The surface this binder covers has two characters: an acidic patch of helices and loops, and beside it a long helical stretch lined with hydrophobic side chains. It belongs to an ArsR family transcriptional regulator from Halorubrum, and the binder is a three-helix miniprotein of 70 residues. All structures and effects on binding described here are computed, not measured.

Target: MSINNTPETRAFLSVLEAMDGPATMADIRKRTSLNEDKRHYQFKKLEKAGIINVEYKEWGGTSTAPMKEAQLTESGEELLESGFLDEETSEFERANVDIVELAEEVRTYNEFLKNSVYEDVKTLTKRVADLEEQITK

Starting binder: SEKERKRIMRQAKRLARLLQGDIKDPSIEVKALLTMRRLARKVIRMEKKGEPLTQEQMDIVMELFDRFLN

Predicted structure:
Amino acid sequence: MSINNTPETRAFLSVLEAMDGPATMADIRKRTSLNEDKRHYQFKKLEKAGIINVEYKEWGGTSTAPMKEAQLTESGEELLESGFLDEETSEFERANVDIVELAEEVRTYNEFLKNSVYEDVKTLTKRVADLEEQITK
Amino acid sequence: SEKERKRIMRQAKRLARLLQGDIKDPSIEVKALLTMRRLARKVIRMEKKGEPLTQEQMDIVMELFDRFLN
């Protein structure tokens, strides 16, 4: 896997990261400053490199032409996990991100993890430890 | 699966790397928040599948959330 870490590629992939799911050509257009040629180039380059899968979808009934949609592959997920987007480049990375709403969402997830998921795991772990002690008596 | 848990813990390592940076930098803050949201969603998905993280793994995740949010 060998793709250049350019501002345009980071901008494209930042949309996929921010949406945490598939992004259409329209999503990329709305959330970046990439023009049509650059968006098309990134779709082609990233698909060829195995970083995204491309699927074609119809507009909500107002267009006869399919709309391209990108979704990260496993290799694309690994690329992000390795820190491809961590390098500071420009304000592209902040475009169309509402940091207040994102922070509130993260705090909501934190409360759910803490009060439900983590508590369940702690309880299960204690029960397993208790059972193991009873078996070894 | 084991592959899914490994991927989750790689996301946790990415978050840890981001927290070593200047968190007051808005670019790093946004990336940390995006990473935390993605991580939380993956952890919740595993819980719903009946394949929760181990307590050791959850301890790591929750420490990172606490470090950023406090």

Each trial edits the parent, meaning the best binder so far.

## Trial 1: position 69

The edit is L to W at position 69, where the leucine ending helix 3 rests on target R107 and N110. Versus the parent, the variant is predicted to bind worse and is dropped. Tryptophan keeps target R107 but trades N110 for V106, while binder M58 loses target V117. The bulky ring may unsettle helix 3.

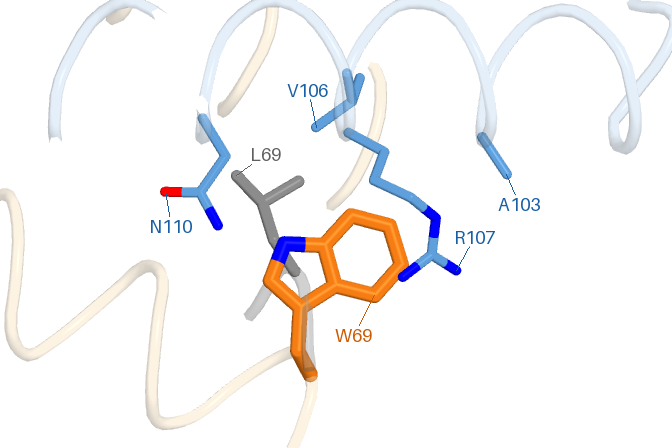
L to W at position 69, with the old side chain gray, the new one orange, and target A103, V106, R107 and N110 blue. In every panel, a dashed line is a polar contact in that particular model; the discussion ignores those that don't recur across predictions.

## Trial 2: positions 18, 34 and 35

The edits are L to D at position 18, L to I at 34, and T to R at 35. Binder L18 touches target D86, L34 meets target E17, A18 and L102, and T35 has no regular partner. Against the parent, this set likely loses heavily on predicted binding and is dropped. It cannot be placed reliably on the target. An aspartate facing target D86 could be repelled, though any of the edits may contribute.

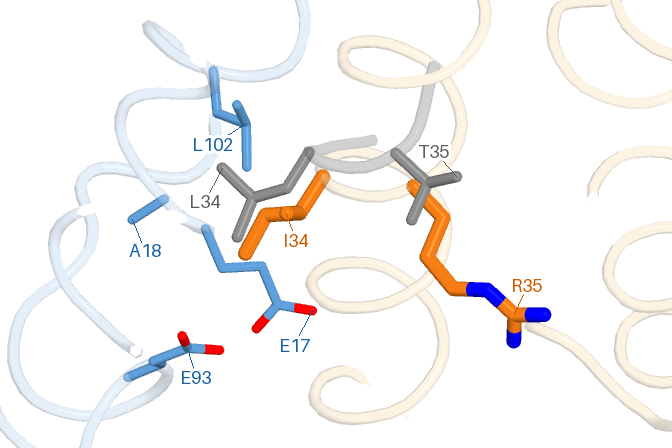
L to I at position 34 and T to R at 35, with target E17, A18, E93 and L102.

## Trial 3: positions 40, 52 and 58

This trial combines A to Y at position 40, P to F at 52, and M to I at 58. The alanine sits against target Y109, the proline grazes V121, and the methionine spans V117, Y118 and V121. The combination seems to hurt modelled binding badly, so the parent stays. No dependable pose emerges, but tyrosine may simply be too large for the alanine's space.

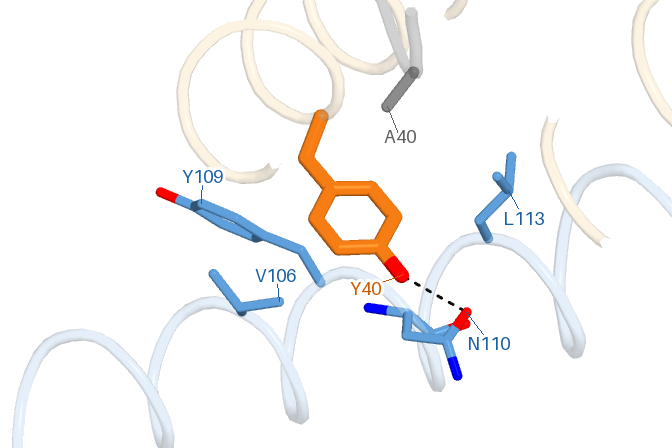
A to Y at position 40, with target V106, Y109, N110 and L113.

## Trial 4: positions 14 and 37

The edits are R to H at position 14 and R to G at 37. The first arginine forms salt bridges with target E17 and D86. The second pairs with target E105, hydrogen-bonds to the A18 backbone and lies along L102 and Y109. Versus the parent, the variant is predicted to bind far worse and is discarded. Its placement is uncertain, plausibly because two positive anchors on an acidic surface are gone.

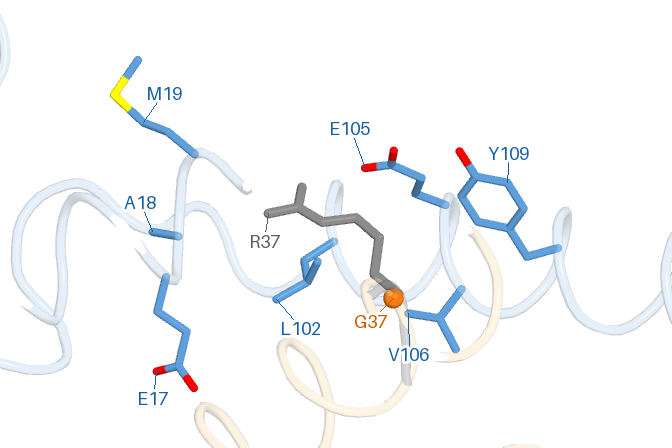
R to G at position 37, laid onto the parent's pose, with target A18, L102, E105 and Y109.

## Trial 5: positions 29 and 55

Next come E to F at position 29, which touches target I99, and Q to E at 55, which touches target V121 and hydrogen-bonds to T125. Against the parent, the pair likely ties on computed binding and is not adopted. Phenylalanine still meets target I99 and glutamate still bonds to T125. Preserving those roles may explain the tie, despite some lost packing.

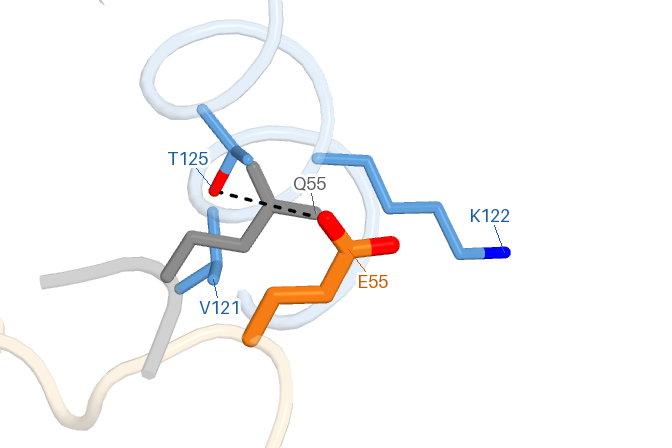
Q to E at position 55, with target V121, K122 and T125.

## Trial 6: position 54

The edit is T to N at position 54, a loop residue that only brushes target V121. It seems not to matter for predicted binding, and the parent stays. Asparagine makes the same glancing contact, suggesting that this position is too peripheral for a polar swap to count.

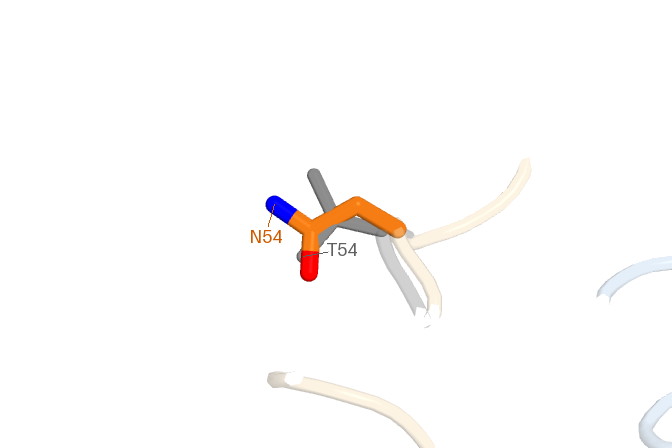
T to N at position 54, with no target residue near enough to draw.

## Trial 7: positions 7, 26 and 55

The edits are R to M at position 7, P to A at 26, and Q to D at 55. The arginine skims target E74 and E81, the proline skims R94, and the glutamine holds V121 and T125. Versus the parent, the variant is expected to bind far worse and is dropped. Without a trustworthy pose, the cause is open: lost positive charge, a looser start to helix 2, or an aspartate too short to reach.

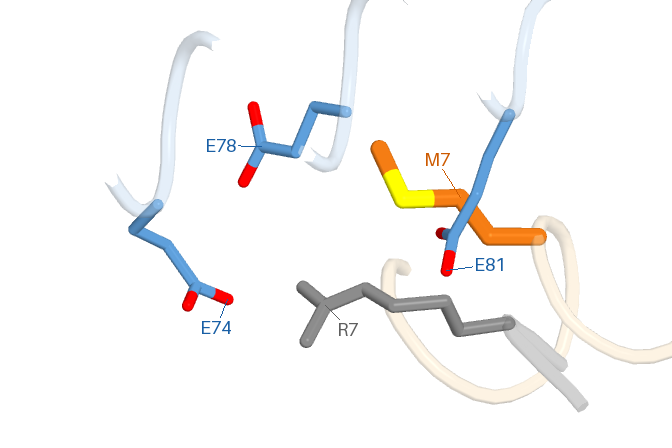
R to M at position 7, with target E74, E78 and E81.

## Trial 8: position 11

The edit is Q to L at position 11, in helix 1, at the edge of contact with target E81. Against the parent, it likely wins on predicted binding, and this design becomes the parent. Leucine also hardly reaches target E81. Elsewhere, binder K42 gains a salt bridge to target E77, while binder Q55 loses its hydrogen bond. The local contacts do not explain the gain, though leucine may steady the helix.

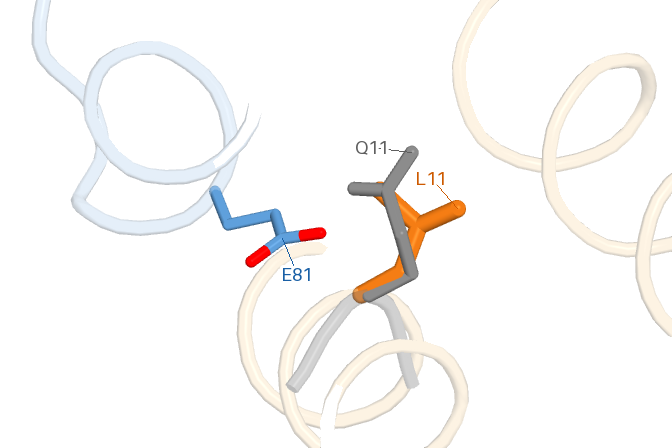
Q to L at position 11, with target E81.

## Trial 9: position 3

The edit is K to L at position 3, where lysine forms a salt bridge with target E74. It seems to hurt computed binding, so lysine stays. Leucine finds no lasting partner, and the bridge from binder K42 to target E77 also disappears. Positive charge probably helps tether this end of helix 1.

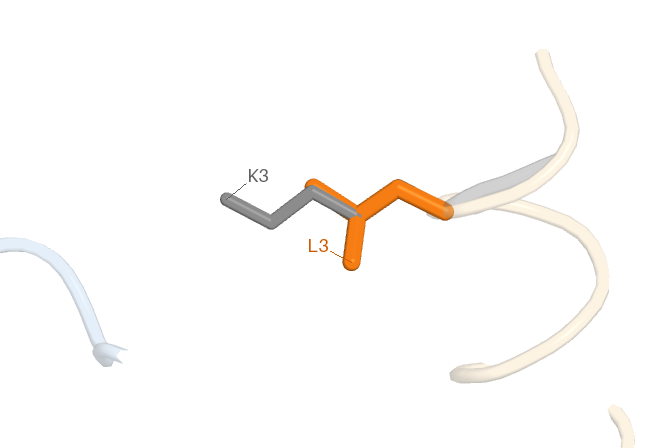
K to L at position 3, with the old binder laid onto the new pose and no target residue near enough to draw.

## Trial 10: positions 27, 29 and 47

Helix 2 receives S to F at position 27, E to I at 29, and E to Y at 47. The old residues touch target T89, I99 and V117 respectively, and binder E47 also lies near the like charge of target D120. Versus the parent, the variant is predicted to bind better and replaces it.

Phenylalanine spreads over target D86, E87, E88 and F92, while isoleucine has no steady contact. Tyrosine rests on target F112 and V117 and hydrogen-bonds to D120. Broader packing and relief of repulsion could both help, but no edit is isolated.

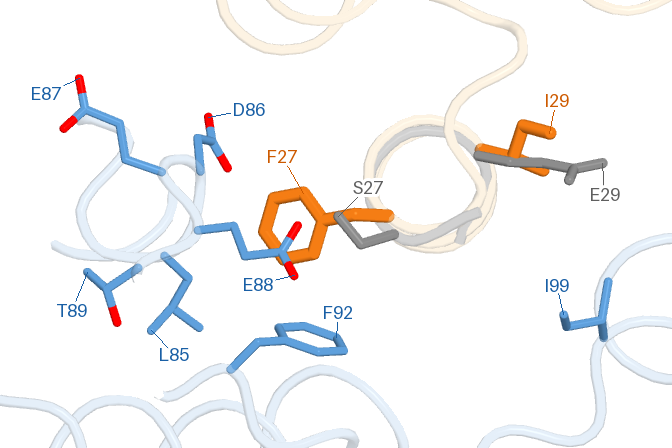
S to F at position 27 and E to I at 29, with target D86, E87, E88, T89, F92 and I99.

## Trial 11: positions 14 and 27

The edits are R to Y at position 14, which bridges to target E17 and D86, and F to Q at 27, which covers target D86 to E88 and F92. Against the parent, the pair likely loses on modelled binding and is dropped. Tyrosine only grazes the arginine's partners, and glutamine makes no consistent contact. Lost charge pairing, lost ring packing or both may be responsible.

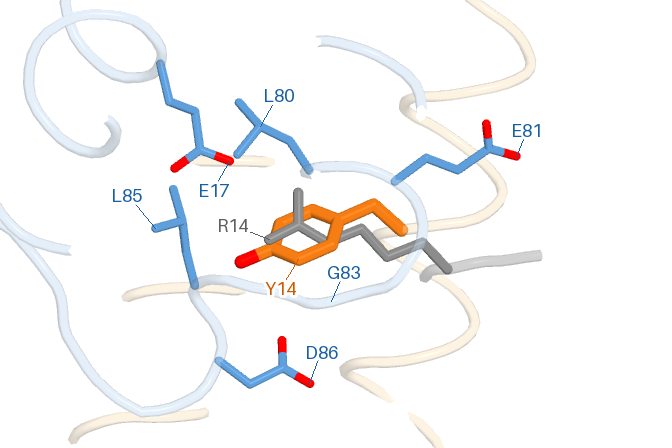
R to Y at position 14, with target E17, L80, E81 and D86.

## Trial 12: positions 31, 38 and 41

This trial makes K to F at position 31, R to Y at 38, and R to Y at 41. The lysine pairs with target E17, the first arginine with D20 and E77, and the second with D20 and E105. The set seems to hurt predicted binding severely and is discarded. No reliable pose results, probably because neutral rings cannot replace this network of salt bridges.

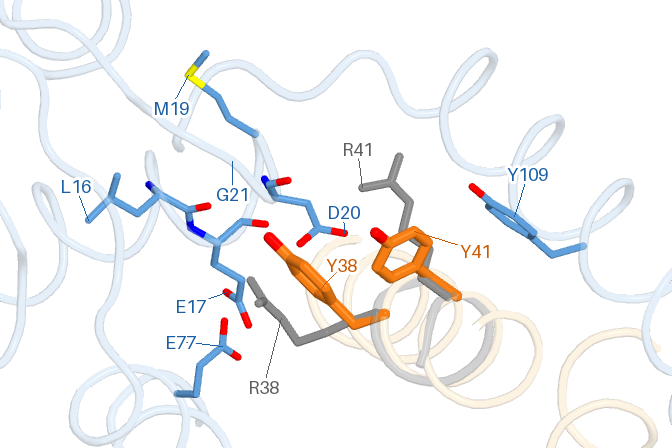
R to Y at positions 38 and 41, laid onto the parent's pose, with target E17, D20, E77 and Y109.

## Trial 13: positions 27 and 37

The edits are F to L at position 27, which covers the target's acidic loop, and R to E at 37, which engages target A18, L102, E105 and Y109. Versus the parent, the variant is computed to bind far worse and is dropped. Leucine has no firm hold on the loop, and glutamate faces the like charge of target E105. Turning attraction into repulsion is a likely cause, alongside losing the ring.

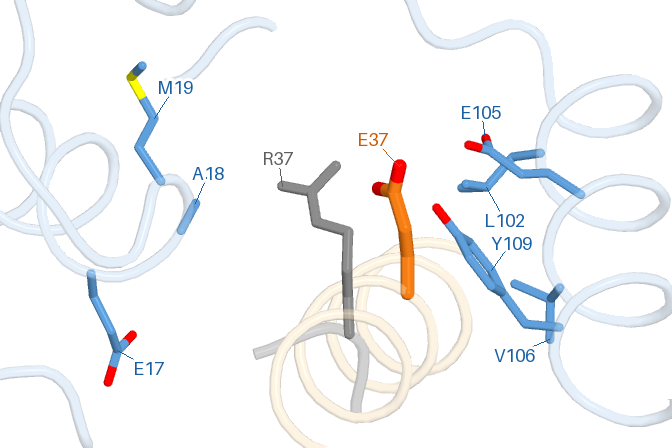
R to E at position 37, with target A18, L102, E105 and Y109.

## Trial 14: positions 27 and 65

Here F to L at position 27 accompanies F to R at 65. The first ring covers the target's acidic loop, and the second sits on target N110 and L113. Against the parent, the pair likely loses by a wide predicted margin, and the parent stays. Leucine merely brushes target E88, E93 and R94. Arginine reaches target N110 and K114 but leaves L113, so poorer packing at either site may be the cost.

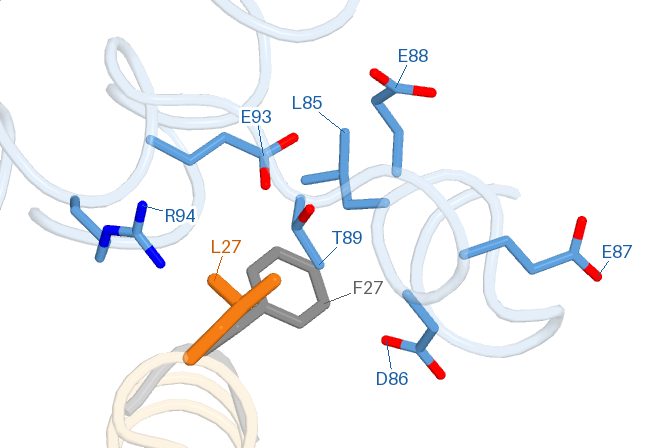
F to L at position 27, with target D86, E87, E88, E93 and R94.

## Trial 15: positions 18, 40 and 52

The edits are L to Y at position 18, A to G at 40, and P to E at 52, whose old residues contact target D86, Y109 and V121 respectively. Together they seem to hurt modelled binding greatly and are dropped. Tyrosine adds a hydrogen bond to target D86, but glycine scarcely reaches Y109 and glutamate approaches the negative D120. Repulsion and a more flexible helix 2 may outweigh the new bond.

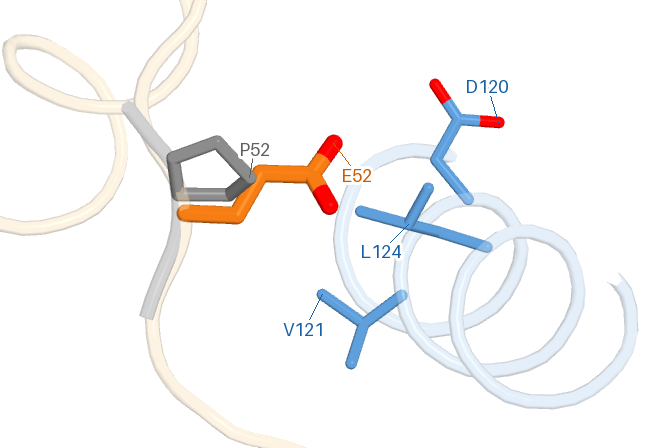
P to E at position 52, with target D120, V121 and L124.

## Trial 16: positions 7, 11 and 55

This trial joins R to F at position 7, L to F at 11, and Q to K at 55. In this parent, the arginine bridges to target E74 and E81, the leucine touches E81, and the glutamine meets V121, K122 and T125. Versus the parent, the variant is predicted to bind worse and is dropped. Both rings reach target E77, but the arginine's salt bridges and the hydrogen bond to target T125 vanish. Added packing apparently fails to repay those losses.

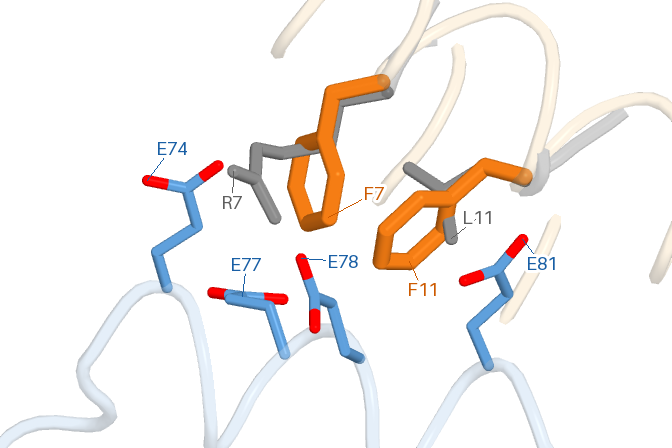
R to F at position 7 and L to F at 11, with target E74, E77, E78 and E81.

## Trial 17: positions 39 and 52

The edits are L to I at position 39, which has no regular target contact, and P to I at 52, which rests on target V121. Against the parent, the pair likely wins on predicted binding and is kept. The isoleucines have the same contact pattern as their predecessors. Elsewhere, binder R38 gains target L80, binder M58 gains target L113, and the binder's L69 backbone hydrogen-bonds to target R107. The benefit may be indirect, through a subtle reseating of the helices.

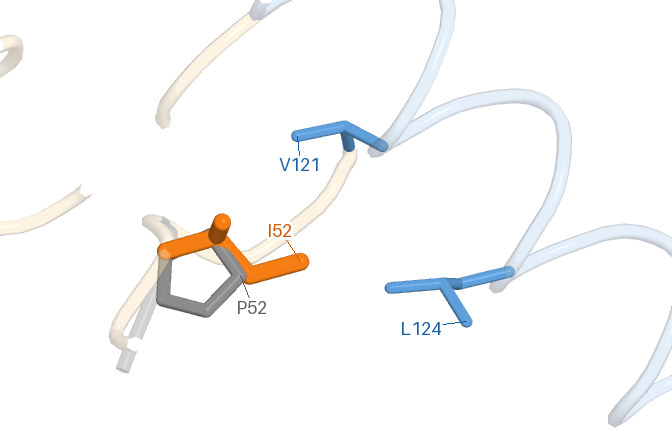
P to I at position 52, with target V121 and L124.

## What this target wants

The best design comes from trial 17 and is predicted to bind far better than the start. It carries Q to L at position 11, S to F at 27, E to I at 29, L to I at 39, E to Y at 47, and P to I at 52.

Final binder: SEKERKRIMRLAKRLARLLQGDIKDPFIIVKALLTMRRIARKVIRMYKKGEILTQEQMDIVMELFDRFLN

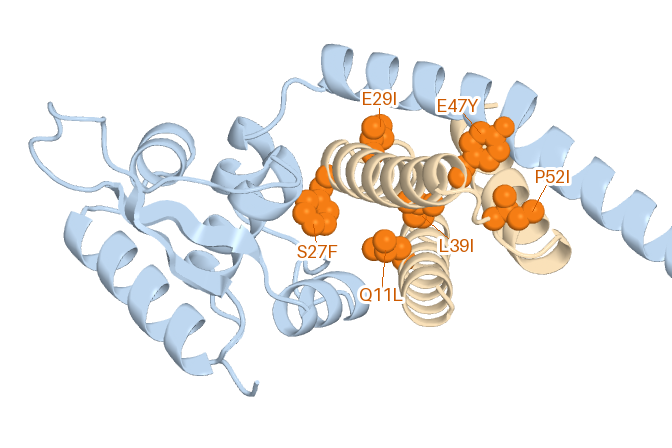
The final complex, with the target pale blue, the binder pale orange, and side chains that differ from the start as orange spheres.

Facing the target's acidic residues, the predictions favor positive side chains: binder K3, R7, R10 and R14 on helix 1, and K31, R37, R38 and R41 on helix 2. Along the target's hydrophobic stretch, they favor nonpolar packing from binder L33, I44, I52, M58, M62, F65 and L69, with a small alanine at 40. Aromatic rings appear to suit binder position 27, over the acidic loop, and 47, where tyrosine also bonds to target D120. Most of these preferences are inferred from grouped edits or from contacts alone.

The predictions argue against trading salt bridges for hydrophobic bulk, placing acids near target D86, E105 or D120, giving up the rings at binder positions 27 and 65, or putting tyrosine or glycine at 40 or tryptophan at 69.